# Reshaping a minibinder against a Bacteroidota thioredoxin

The surface this minibinder covered on its target, a thioredoxin from Bacteroidota, was a patch of exposed strands bordered by a helix and several loops. Nonpolar side chains filled its middle, while lysines, glutamines and a tyrosine stood around the rim.

Target sequence: MNPKNIDFQLKNGYVLVDFWASWCAPCKMMAPELNELAEDTSLKLTVAKVNVEQYQQLANKYKIKNLPTLVLFHKGKEVHRLIGFKNKKAIVKEIQSFLS

Starting binder, 78 residues: PSEMEEFREETLRVLDRLAERGDEEQREVAEEAKRAVREGSERRIRNSMRILDEMEKNEDVEDAIFRLFLFRAALNSQ

Predicted starting complex, target first:
């Protein structure tokens, strides 16, 4: 029996936003880690990507100085950010306490 | 007011700025997006995002697309 509870998944409402650029090699290295993270339904997390080449003003608004930068949002508000390459395990370790 | 209600109002304010400062096409899509946000219609929000994404990007358009995305994600988490 799968113990997953749809109500738990719906309660979290977190979005992890990956600010990246096509010239950023560490960003490309992190993409498969983020894809794996996005497929993990146990985290109750939405993963989004923002290409700073296409969304320059948005990157400026959030003061994105280094790439990649991951920003965790809850209901429209930034709650945490991670700067630089991280694999899935490192990302989960840093954000898991926010998701509970 | 709930956190979701506050988020809805913040999203509407971003769309108001686009409607106020944009051209006629941007105003029209901003007003439709505002209706979609008030109704909580994921489908209409997604359609508004698609239309905005085809426009030339500036601060207001980028803000609108991003806020609509975050709001849509929050709707799906409830």
């Amino acid at each position: 029996m799968n113990p997953k509870n749809i109500d738990f998944q719906l309660k979290n409402g977190y979005v992890l936003v990956d600010f990246w650029a096509s010239w950023c090699a560490p960003c490309k290295m992190m993409a498969p880690e983020l894809n794996e993270l996005a497929e993990d339904t146990s985290l109750k997390l939405t993963v989004a990507k923002v290409n700073v080449e296409q969304y320059q003003q948005l990157a400026n608004k959030y003061k994105i100085k280094n790439l990649p930068t991951l920003v965790l949002f809850h209901k429209g508000k930034e709650v945490h950010r991670l700067i630089g390459f991280k694999n899935k395990k490192a990302i989960v370790k840093e954000i898991q306490s926010f998701l509970s | 007011p709930s956190e979701m209600e506050e988020f809805r109002e913040e999203t509407l304010r971003v769309l108001d700025r686009l409607a106020e400062r944009g051209d006629e096409e941007q105003r029209e899509v901003a007003e439709e997006a505002k209706r979609a946000v008030r109704e909580g219609s994921e489908r209409r929000i997604r359609n508004s995002m698609r239309i905005l994404d085809e426009m030339e990007k500036n601060e207001d358009v980028e803000d609108a697309i991003f806020r609509l995305f975050l709001f849509r994600a929050a709707l799906n988490s409830q």

The rankings below rest on computed assessments of predicted structures, and neither was measured.

In the starting model, the binder's fourth helix laid Phe66, Phe69 and Leu70 across a patch that included target Val15, Val17, Leu58 and Phe73. Its first helix ran beside target Lys75, Gly76 and Lys77. A script chose the swaps, and each mutant was built on and compared with the best design so far, called the template.

## Glu62→Lys

Putting lysine at binder position 62 made the design rank far worse. Glu62, in the fourth helix, had rested against target Tyr55 and Gln57 while hydrogen bonding to the backbone of Gln56, Gln57 and Leu58. Those three residues begin a helix, where exposed backbone NH groups welcome a carboxylate. Lysine cannot accept such hydrogen bonds, which may be why the mutant had no reliable predicted placement.

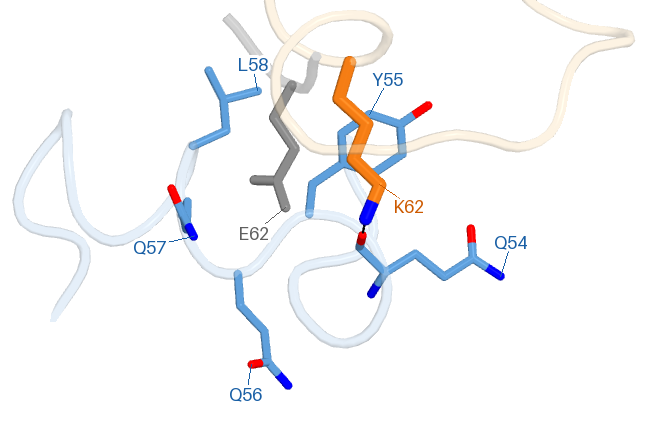
Binder Glu62→Lys beside target Tyr55 through Leu58, with the old side chain gray, the new one orange and target residues blue. Dashes in these pictures mark polar contacts in a single prediction; the text follows the consensus of the predictions, so the two can differ.

## Phe7→Tyr and Glu62→Phe

This pair also ranked far worse, and the model could not settle on how it docked. Binder Phe7, in the first helix, had lain against target Lys75 and Gly76. Tyrosine kept the ring there, whereas phenylalanine at 62 removed the carboxylate. The latter looked the likelier problem, although the two effects could not be separated.

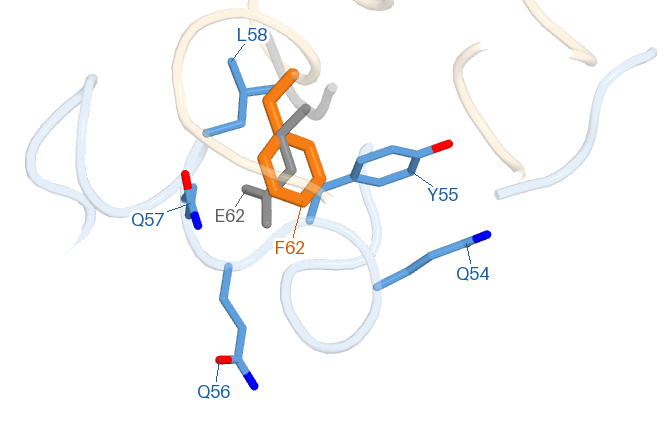
Binder Glu62→Phe near target Tyr55, Gln56, Gln57 and Leu58.

## Phe7→Lys and Leu70→Ile

With these two swaps, the mutant ranked far below the template. No trustworthy complex emerged, so any explanation was tentative. Lysine at binder position 7 would bring positive charge close to target Lys75. Isoleucine, which branches nearer the backbone than leucine, might fit poorly where Leu70 had touched target Val15 and Phe73.

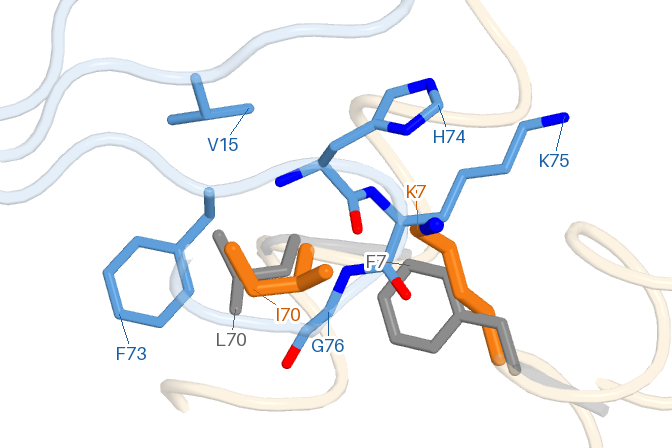
Binder Leu70→Ile and Phe7→Lys, laid onto the earlier design's pose, near target Val15, Phe73, Lys75 and Gly76.

## Asp63→Asn and Ser77→Asn

Introducing two asparagines gave a far worse ranking. Binder Asp63 had formed a salt bridge with target Lys61, but neutral Asn63 only grazed Lys61 and Leu58. In the binder's tail, Ser77 had made a backbone hydrogen bond with target Lys11, and Asn77 instead leaned against Lys11 and Asn12. Each swap cost a polar interaction, so either could have contributed.

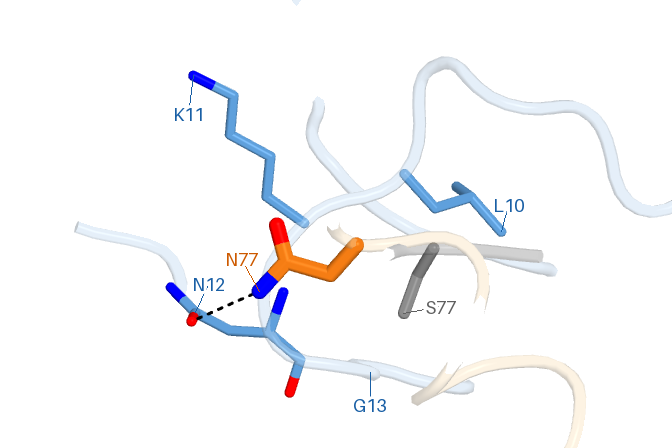
Binder Ser77→Asn alongside target Leu10, Lys11, Asn12 and Gly13.

## Phe7→Glu

On its own, glutamate at binder position 7 ranked far worse. An acid might have seemed a natural partner for target Lys75, yet it hardly reached either Lys75 or Gly76. Binder Glu3 gained some contact with Lys75, but Glu10 lost its salt bridge to target Lys77, and Glu62 its hydrogen bond to Gln56. The phenyl ring had probably offered a broad surface that helped seat the whole binder.

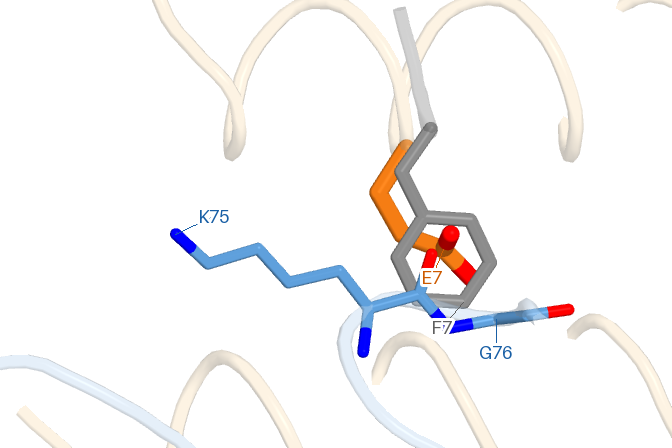
Binder Phe7→Glu next to target Lys75 and Gly76.

## Asp53→Glu and Ala74→Ser

This mutant ranked better and became the template. The contacts did little to explain why. Binder Asp53, in the third helix, had hydrogen bonded to target Tyr55, which the longer Glu53 only brushed. Ser74 made faint contact with target Gly13 and Lys75, where alanine had made nothing steady, and binder Asp63 settled against target Lys61. Both swaps were carried forward, with neither earning individual credit.

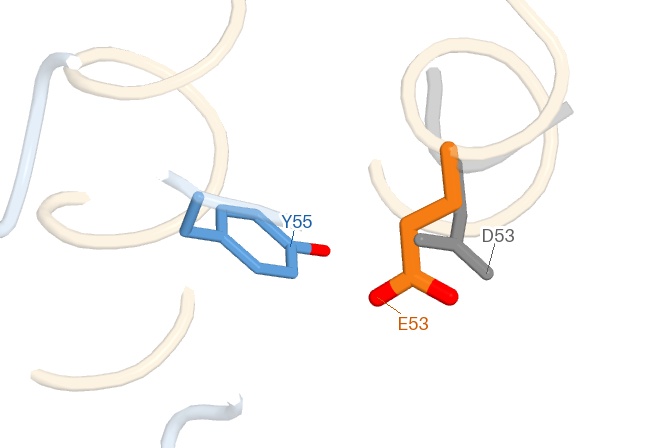
Binder Asp53→Glu beside target Tyr55.

## Leu70→Tyr and Asn76→Asp

Together these swaps ranked far worse, leaving no dependable docked structure. Binder Leu70 had sat on target Val15 and Phe73, where a larger ring with a polar hydroxyl could be hard to accommodate. Asn76, in the tail, had only skimmed target Lys11. Disruption at position 70 seemed more plausible, though this mutant could not establish it.

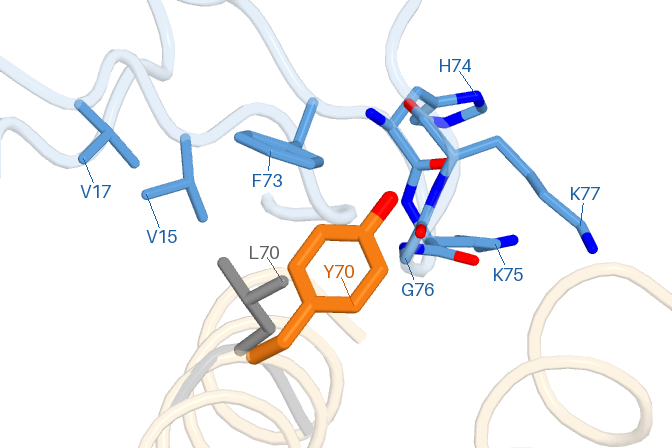
Binder Leu70→Tyr, laid onto the earlier design's pose, among target Val15, Val17, Phe73 and Gly76.

## Lys57→Asp

Aspartate at binder position 57 sent the design far down the ranking. From the loop before the fourth helix, Lys57 had lain against target Tyr55, while Asp57 kept no consistent contact. Lysine's long hydrocarbon stem can cover an aromatic ring, and aspartate was probably too short and polar to do so. The charge reversal might also have mattered.

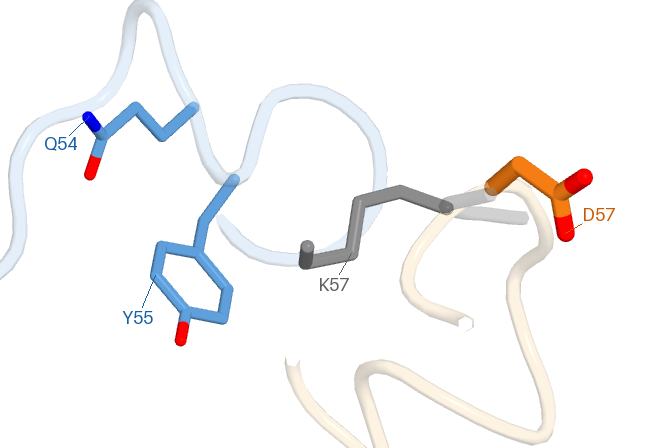
Binder Lys57→Asp near target Gln54 and Tyr55.

## Lys57→Met

Methionine at the same position ranked about level with the template, which was retained. Like lysine, Met57 rested against target Tyr55. Because it did so without a charge, the result suggested that this position needed reach and nonpolar surface more than a positive tip.

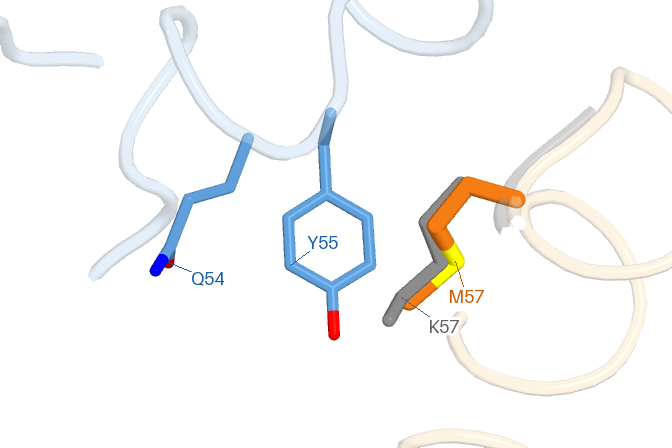
Binder Lys57→Met near target Gln54 and Tyr55.

## Asn76→Asp and Gln78→Asp

Two aspartates in the binder's tail ranked better, and both entered the template. Asp76 nestled against target Lys11, which asparagine had scarcely touched. Position 78 had no lasting target contact before or after. Extra negative charge near a lysine may have helped, though the swaps were not tested singly. Asp76's presence in an improved design also strengthened the suspicion that Tyr70 had caused the earlier drop.

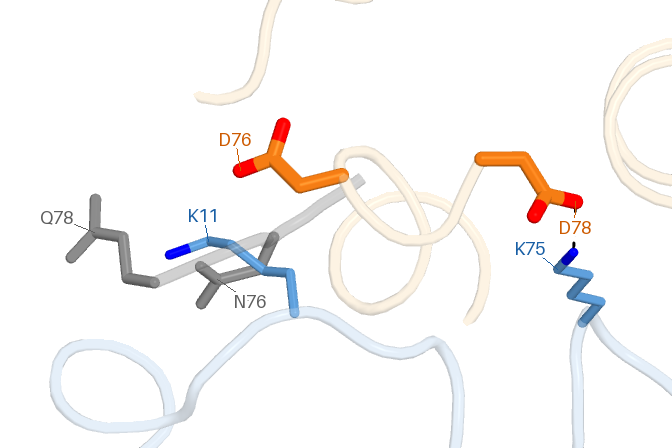
Binder Asn76→Asp and Gln78→Asp with target Lys11 and Lys75, the old binder laid onto the new pose.

## Arg72→Tyr

A better ranking followed this single swap, and tyrosine was carried forward. Binder Arg72, late in the fourth helix, had made only glancing contact with target Ile6. Tyr72 lay against both Ile6 and Lys11. Elsewhere, binder Glu42 gained packing and a salt bridge with Lys11, and Glu53 formed a hydrogen bond to target Tyr55. The ring plausibly suited the nonpolar surfaces of isoleucine and the lysine stem, while removing a positive charge from the lysine's neighborhood.

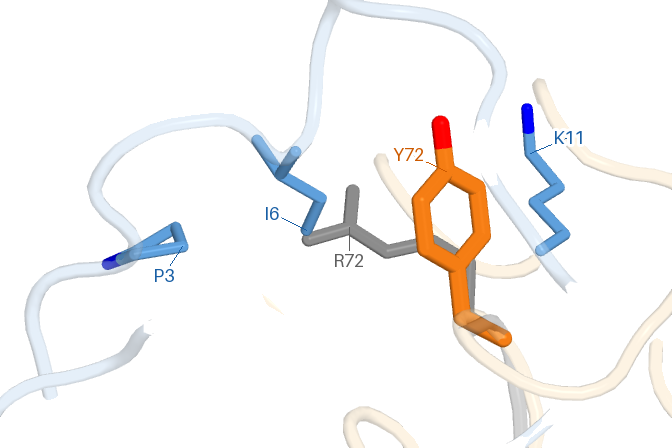
Binder Arg72→Tyr beside target Pro3, Ile6 and Lys11.

## Tyr72→Leu

Leucine in place of that tyrosine ranked worse. It still met target Ile6 but no longer covered Lys11. Three other contacts disappeared: binder Glu53's hydrogen bond to Tyr55, Leu70's contact with Gly76, and Ala73's backbone hydrogen bond with Asn12. A nonpolar side chain alone was apparently not enough, and the ring's ability to span two target residues seemed to matter.

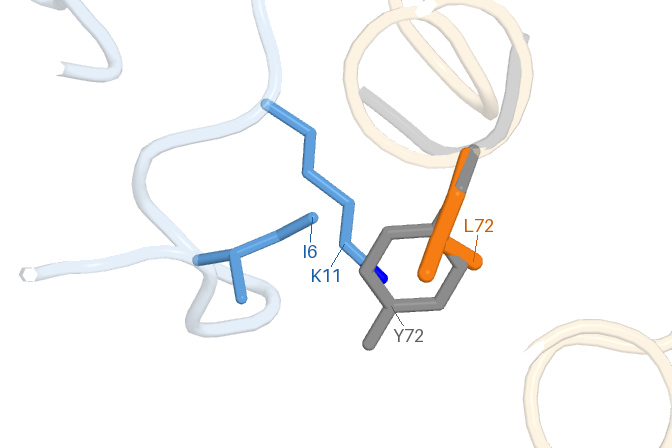
Binder Tyr72→Leu beside target Ile6 and Lys11.

## Glu62→Phe and Ser74→Gln

The mutant carrying these swaps ranked far worse. Binder Phe62 still touched target Tyr55, but the hydrogen bonds to the start of the target helix were gone. Gln74 gained contact with target Gly13 and Lys75, including a hydrogen bond to the Lys75 backbone. Meanwhile, binder Glu53 and Lys57 lost their interactions with Tyr55, and Glu42 no longer packed against Lys11. Gln74's own effect remained unknown, but the drop matched the earlier mutants lacking Glu62.

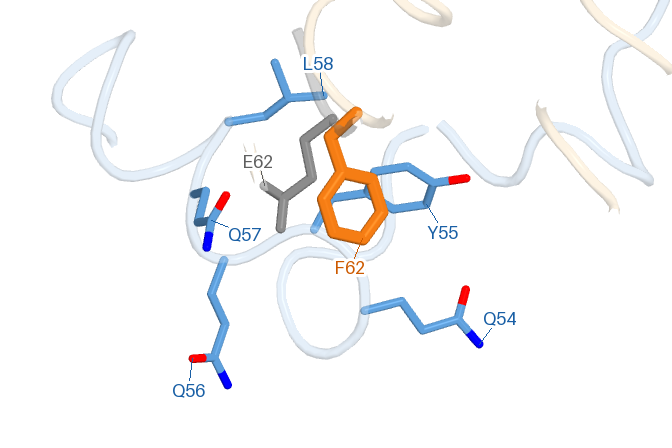
Binder Glu62→Phe facing target Tyr55, Gln56, Gln57 and Leu58.

## Lys57→Arg and Ser77→Asn

This combination ranked worse than the template. Binder Arg57 preserved the packing on target Tyr55 and added a hydrogen bond, consistent with a long side chain fitting there. Asn77, however, gave up serine's backbone hydrogen bond with target Lys11 and its contact with Asn12. Binder Ala73 and Asp76 also lost backbone hydrogen bonds to that loop, and Glu42 lost packing against Lys11. These losses pointed toward the tail swap without proving it responsible.

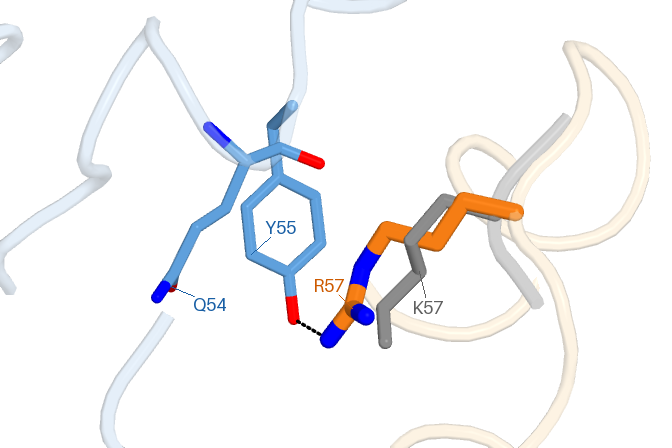
Binder Lys57→Arg next to target Gln54 and Tyr55.

## Arg67→Leu and Ala73→Asp

These two swaps in the fourth helix ranked far worse. Binder Arg67 had lain against target Gly76 and hydrogen bonded to its backbone, whereas Leu67 merely grazed Lys61. Ala73 had made backbone hydrogen bonds with target Asn12 and Gly13. Asp73 instead contacted Lys11, Val15 and Thr46, hydrogen bonding to the threonine. Binder Tyr72 gained a backbone hydrogen bond to Lys11, but Glu3 lost its salt bridge with target Lys75. Losing arginine's anchor and pressing a charge against valine were both plausible costs.

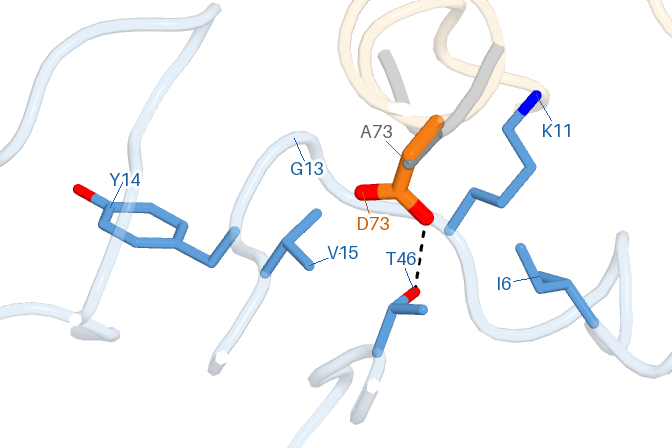
Binder Ala73→Asp among target Lys11, Gly13, Val15 and Thr46.

## Leu75→Tyr and Asp76→Tyr

Placing two tyrosines in the tail left the mutant ranked far worse. Binder Leu75 had lightly touched target Lys11, and Asp76 had held it through packing and a backbone hydrogen bond. Both tyrosines engaged target Gln9 instead, Tyr75 by packing and Tyr76 by a hydrogen bond, and the binder shifted position. Binder Phe66 picked up target Val50, but Glu42 lost Lys11 and Glu53 lost its hydrogen bond to Tyr55. The bulky pair seemed to draw the tail away from its earlier seat.

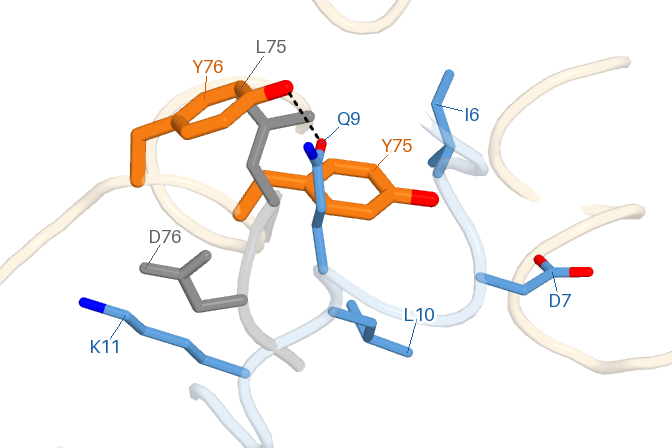
Binder Asp76→Tyr and Leu75→Tyr near target Gln9 and Lys11, the old binder laid onto the new pose.

## What this target wants from a binder

The best design overall was the Arg72→Tyr mutant, which also carried Asp53→Glu, Ala74→Ser, Asn76→Asp and Gln78→Asp. It ranked far better than the start, and its interface was predicted with confidence.

Final binder: PSEMEEFREETLRVLDRLAERGDEEQREVAEEAKRAVREGSERRIRNSMRILEEMEKNEDVEDAIFRLFLFYASLDSD

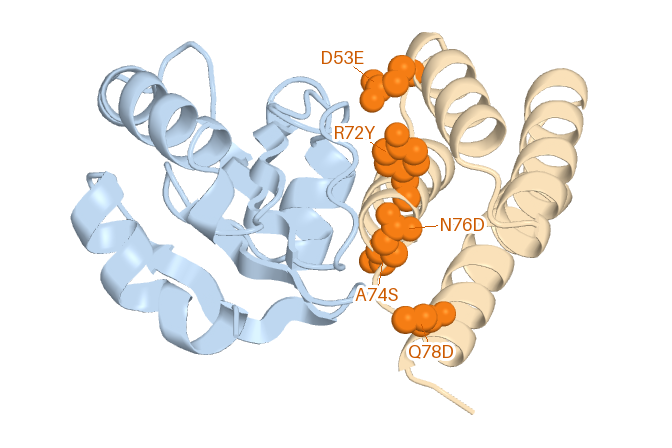
The whole final complex, with the target pale blue, the binder pale orange and side chains that differ from the start shown as orange spheres.

The predictions favored a nonpolar center, with binder Phe66, Phe69 and Leu70 covering the target's strands, although the two phenylalanines were never varied. Around it they favored a carboxylate at 62 facing the start of the target helix, a long side chain at 57 over target Tyr55, and phenylalanine at 7 against target Lys75 and Gly76. They also favored an aromatic ring at 72 spanning target Ile6 and Lys11.

On the rim, the preferred models paired binder acids with target lysines: Glu3 with Lys75, Glu6 and Glu10 with Lys77, Glu42 with Lys11, and Asp63 with Lys61. Binder Arg67 held the backbone of target Gly76, while Ala73, Asp76 and Ser77 bonded backbone to backbone with the loop from Lys11 to Gly13.

The clearest things to avoid, as modelled, were lysine at 62, glutamate at 7, aspartate at 57 and, less severely, leucine at 72. Paired swaps also argued, with less certainty, against reshaping Leu70, removing Asp63 or Arg67, putting a charge at 73, or replacing the tail's residues with bulkier ones.